Researcher: The target is a PDZ domain-containing protein from Ostreococcus, possibly just one domain of it: MSAAPRRAPDPPALRARARSTRHRDARCRAAVVRRTGEDEPTQTPGVVRRAFAVDLGGPTPAAVALAFPDATDAVCFELTRPLGVVFEQRLSGATTEIFVDEVVENGAAAKAGVERGDVLRLCTAVFEVSAPVDVTTWLNPPAKRKVKAYYECDAKPFDSVMDALASHGVQIDTPNGKEDVKFVGLVLQRARA

The starting minibinder is: MIEYEDVEFEARLMPSGRIFVTFPDGREGPAEEYFEEPVRRVVRRAARRARRRGRNSVPIKIL

Where do they meet?

Modeller: The structures and outcomes here are all computed, with no measured affinities behind them. The binder's terminal L63 hydrogen-bonds through its backbone to target L83, G84 and V85, with its side chain against L83, F87 and L165. The binder's first helix faces target D101, E102, V104 and E105, while its N-terminal loop lies by R81 and P82.

Researcher: What does M1H do to the interaction?

Modeller: It is predicted to tighten it, and becomes the running best. Neither residue at the binder's N-terminus touches the target steadily, so contacts don't explain the gain.

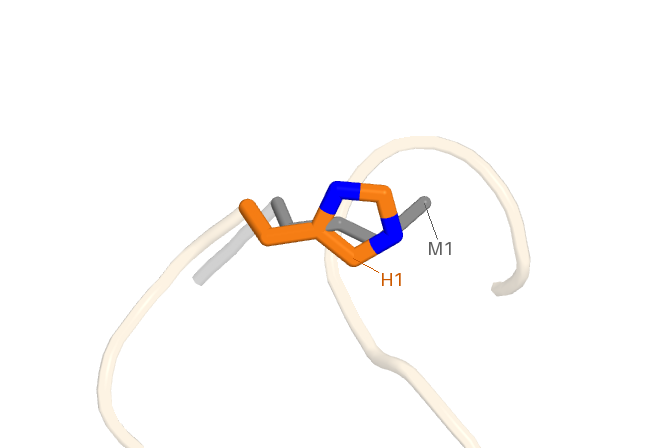
M1H has no target residue close enough to draw; close-ups show old side chains gray, new ones orange and target residues blue. Only one of the repeated predictions is pictured each time, with dashes for its possible hydrogen bonds; the text counts only contacts that most of the models share.

Researcher: Is the effect of D6S on affinity positive, negative or null?

Modeller: Negative, as modelled. Aspartate in the binder's first strand forms a salt bridge with target R81, whereas serine only grazes A166. Binder Y4 and E5 also lose contacts, suggesting that the neighboring loop loosens.

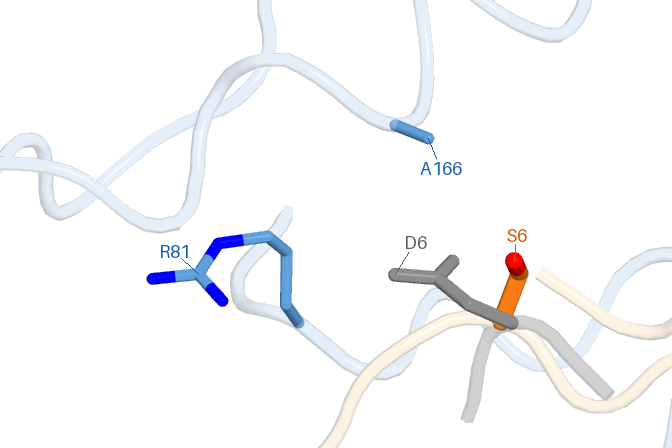
D6S with target R81 and A166.

Researcher: Explain what R45K+I60F+K61Y does to binding.

Modeller: It severely impairs predicted binding. The old residues bridge to target E102 and E105 and touch V86 and M162. The mutant can't be placed reliably, and no single mutation can be blamed.

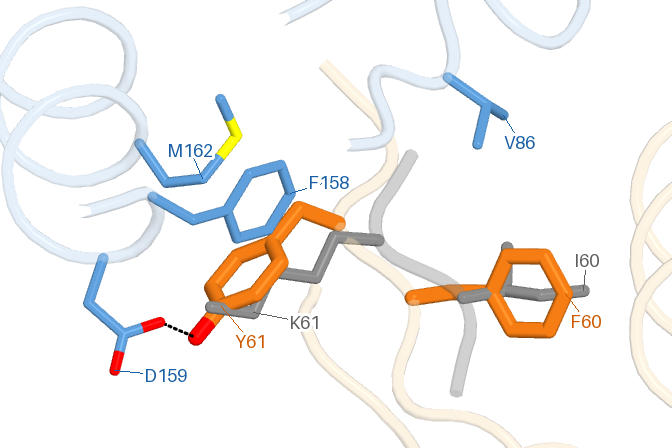
I60F and K61Y with target V86, F158, D159 and M162.

Researcher: I'm worried K61R might wreck binding. Should I be?

Modeller: No, it is predicted to enhance it greatly, and becomes the running best. In the binder's last strand, arginine keeps lysine's contact with target M162 and adds a salt bridge to D163, probably through its longer reach.

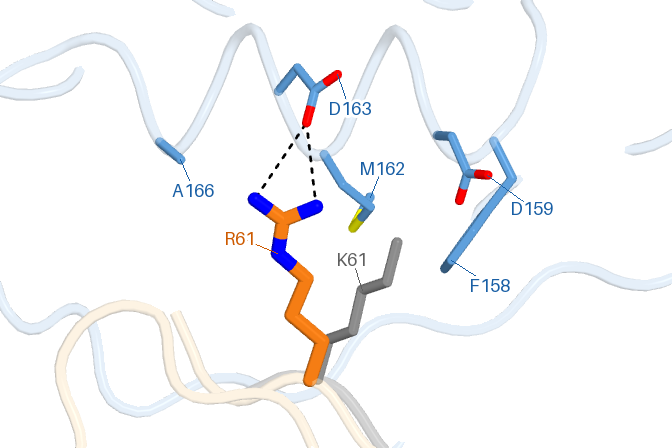
K61R with target F158, D159, M162, D163 and A166.

Researcher: Does R61L do anything at all?

Modeller: Yes, it sharply weakens predicted binding. Leucine still touches target M162 but cannot pair with D163. Hydrophobic contact alone seems insufficient, even with binder D6 bridging to R81 again.

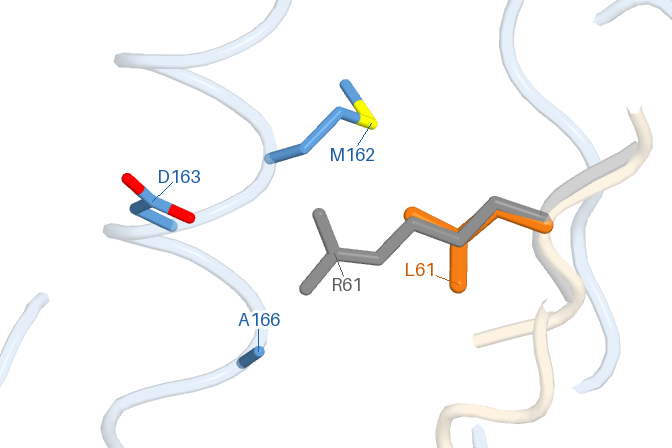
R61L with target M162, D163 and A166.

Researcher: What does L63F do to the interaction?

Modeller: It loosens the modelled interaction. Phenylalanine keeps the backbone hydrogen bonds and adds contact with target L83 and M162. However, binder Y4, I60 and R61 lose contact with V104, V86 and M162 respectively, so the ring may unsettle the surrounding fit.

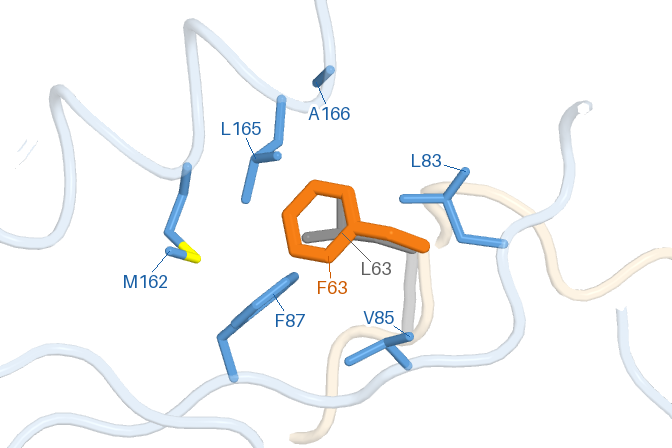
L63F with target L83, V85, F87, M162, L165 and A166.

Researcher: Is R61Y positive, negative or null?

Modeller: Strongly negative in the prediction. Tyrosine lies against target F158 and M162 and hydrogen-bonds to D159, but gives up the D163 salt bridge. As with leucine, new salt bridges elsewhere apparently don't compensate.

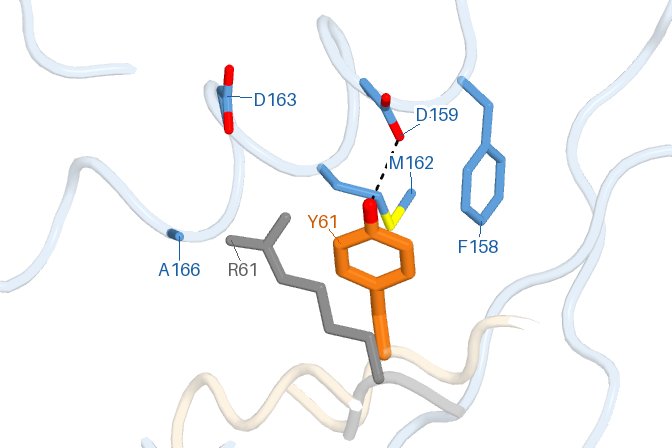
R61Y with target F158, D159, M162, D163 and A166.

Researcher: Explain how E5Q affects binding.

Modeller: It leaves predicted binding about the same, so the running best stands. Glutamine loses the salt bridge to target R81 but still rests against R81 and P82, suggesting that this loop position can do without its charge.

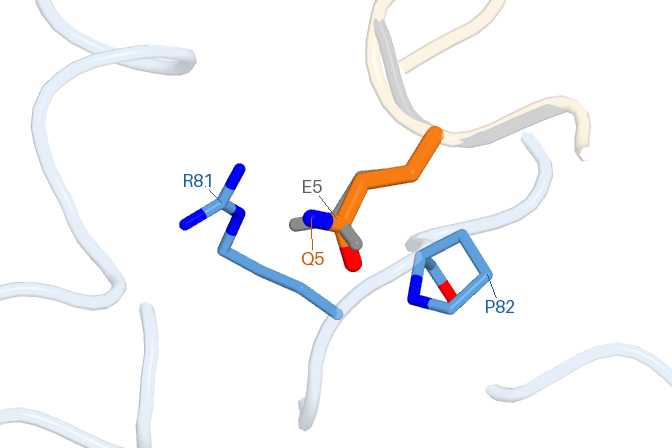
E5Q with target R81 and P82.

Researcher: Should I worry about Y4L?

Modeller: Yes, binding is predicted to worsen. Tyrosine in the binder's loop spans target P82, G84 and V104, while leucine just brushes P82. It is probably too short to cover that patch.

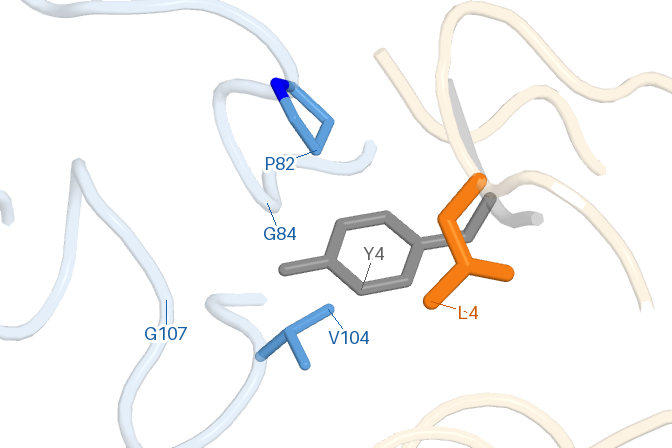
Y4L with target P82, G84, V104 and G107.

Researcher: Does L63E do anything to binding?

Modeller: Yes, it is expected to weaken it drastically. Leucine nestles against target F87, L165 and A166, and the mutant has no dependable bound arrangement. Burying a charge in that hydrophobic pocket is probably costly.

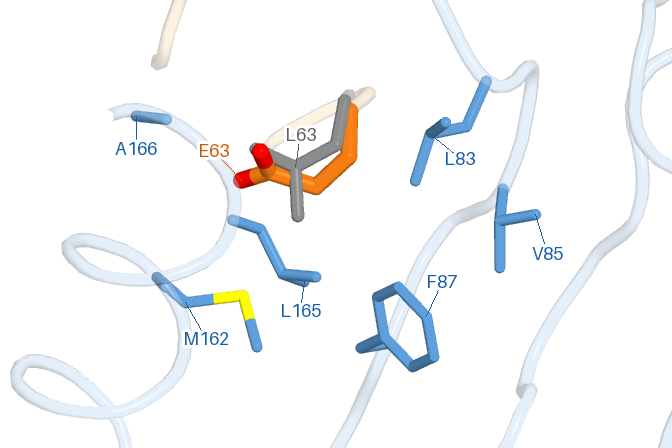
L63E with target L83, V85, F87, M162, L165 and A166.

Researcher: What does V39A do to the interaction?

Modeller: It loosens it greatly in the model. Both residues only skim target V104, so direct contact explains little. Binder Y4 loses G84 and V104, and binder R49 no longer lies snugly against E102, so this helix valine may support the binder's shape.

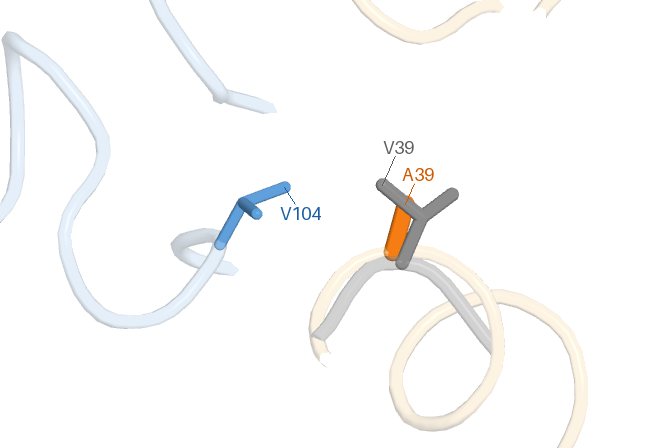
V39A with target V104.

Researcher: Is the effect of R49Y positive, negative or null?

Modeller: Very negative, as computed. From the binder's helix, arginine forms salt bridges with target D101 and E102, despite the positive R116 nearby. Tyrosine hardly reaches E88 and D101, and the lost charge pairing is the likely cost.

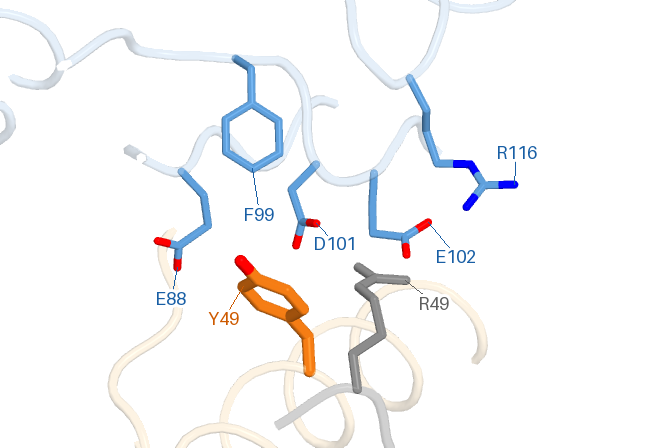
R49Y with target E88, F99, D101, E102 and R116.

Researcher: Explain what E5R does to binding.

Modeller: Predicted binding is essentially unchanged, and the running best stays. Arginine replaces the salt bridge with a like charge beside target R81, yet still lies against R81 and P82. As with glutamine, that contact seems to matter more than charge.

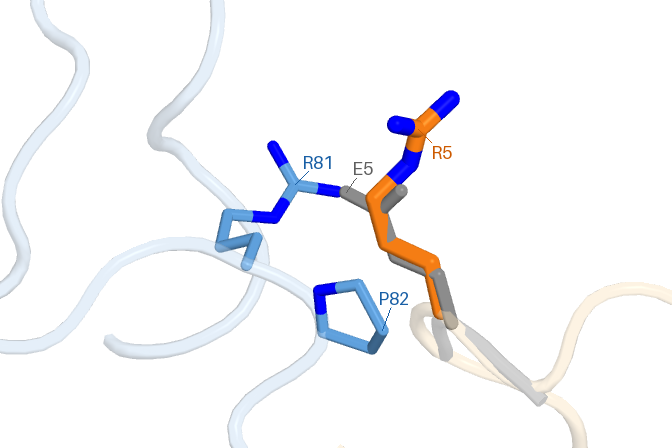
E5R with target R81 and P82.

Researcher: Might Y4F wreck binding?

Modeller: It does worsen predicted binding. Phenylalanine loses target G84 and V104 and scarcely meets P82. Tyrosine's hydroxyl may help seat the ring, although no hydrogen bond appears to account for that.

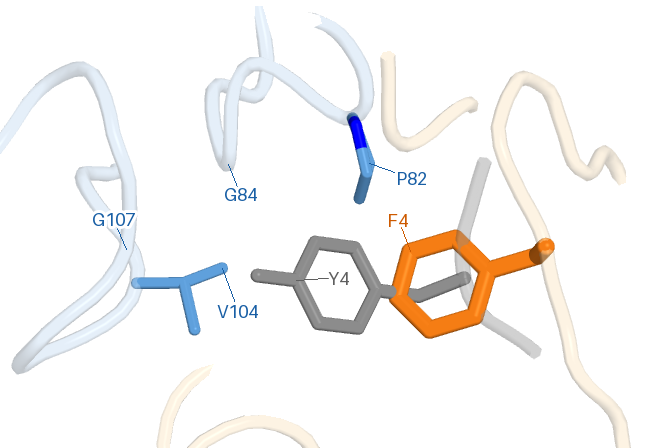
Y4F with target P82, G84, V104 and G107.

Researcher: Does A46I do anything at all?

Modeller: Yes, it strengthens predicted binding and becomes the running best. Alanine in the binder's helix only grazes target D101 and E102, while isoleucine fits against V86 and E102. Filling that gap seems to outweigh binder I60 losing V86 and R49 sitting less closely against E102.

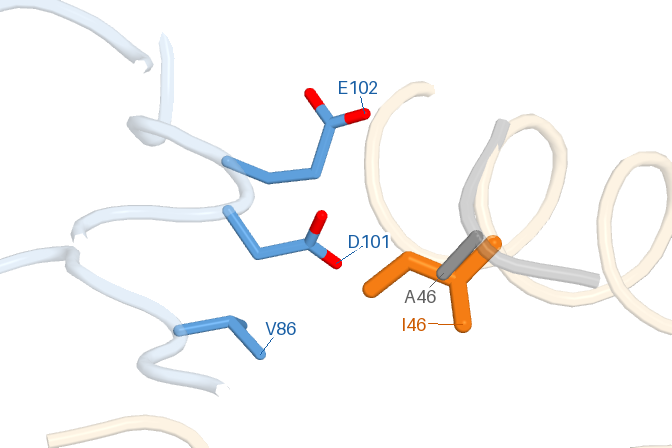
A46I with target V86, D101 and E102.

Researcher: What does Y4S do to the interaction?

Modeller: It is predicted to loosen it. A backbone hydrogen bond to target R81 replaces the ring's contacts with P82, G84 and V104, and binder E5 loses P82. A hydroxyl without the ring appears insufficient too.

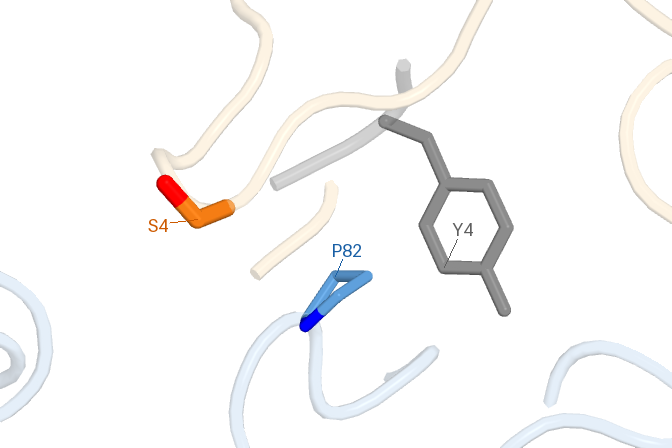
Y4S with target P82, the old binder laid onto the new pose.

Researcher: Is E3P+E5D+L63F positive, negative or null?

Modeller: Positive in the prediction, making this design the running best. Binder position 3 has no steady target contact before or after, D5 keeps the R81 salt bridge and P82 contact, and F63 adds L83 and M162. Meanwhile binder D6 loses A166, and R61 loses M162 and D163. No single mutation earns the credit: L63F alone fares worse in the earlier design, which also lacks A46I.

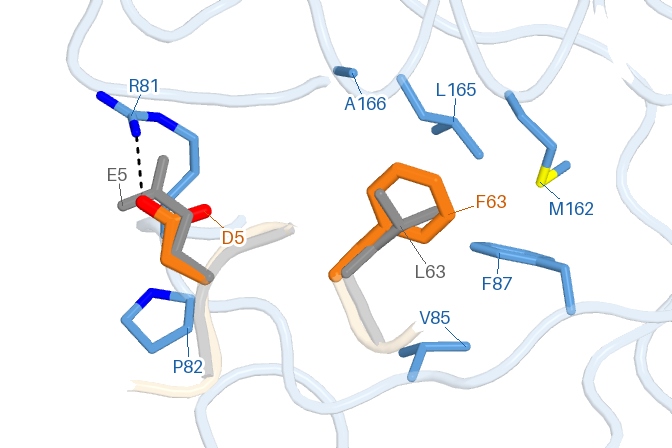
E5D and L63F with target R81, P82, V85, F87, M162, L165 and A166.

Researcher: Explain what R41N does to binding.

Modeller: It leaves modelled binding about level, so it isn't carried forward. Arginine in the binder's helix pairs with target E105, which asparagine hardly touches. That salt bridge appears dispensable.

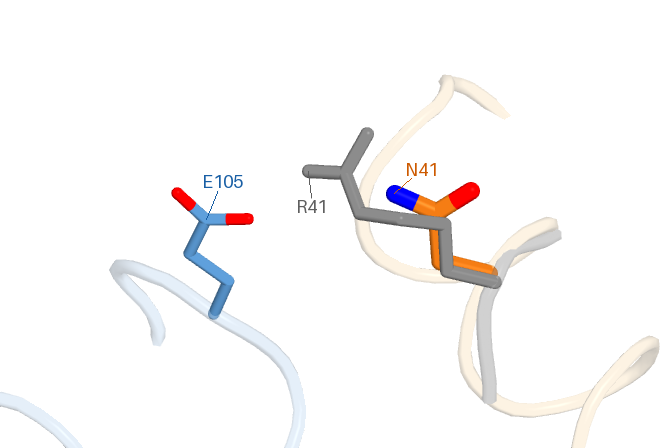
R41N with target E105.

Researcher: Which design is best overall?

Modeller: The one with M1H+E3P+E5D+A46I+K61R+L63F. It is predicted to bind far better than the start, with a confidently modelled interface: HIPYDDVEFEARLMPSGRIFVTFPDGREGPAEEYFEEPVRRVVRRIARRARRRGRNSVPIRIF

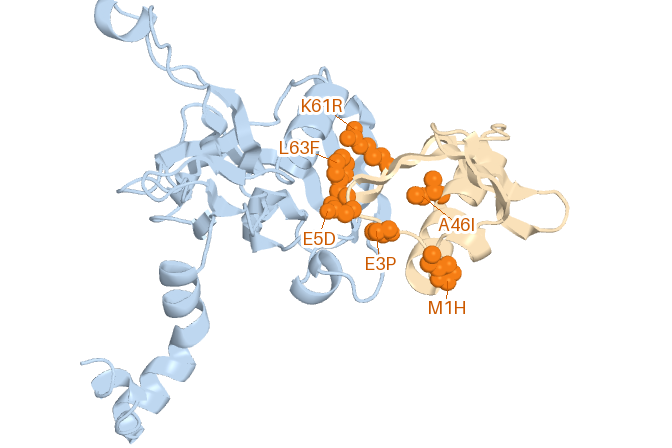
The final complex, target pale blue and binder pale orange, with side chains that differ from the start as orange spheres.

Researcher: What does this target want from a binder?

Modeller: The predictions favor a hydrophobic residue at binder position 63, its backbone bonded to target L83, G84 and V85 and its side chain by F87 and L165. Leucine suits it, and phenylalanine appears to depend on context.

Along the binder's helix, they favor valine at 39, isoleucine at 46 against target V86, and arginine at 49 facing D101 and E102. Binder position 4 prefers tyrosine over target P82 and G84, and position 6 prefers aspartate to serine. Arginine is the best residue tried at 61, although its D163 bridge is absent from the final model. Binder positions 5 and 41 tolerate losing their salt bridges.

The predictions argue against glutamate at 63, shrinking V39, replacing Y4, and trading arginine for an uncharged side chain at 49 or 61.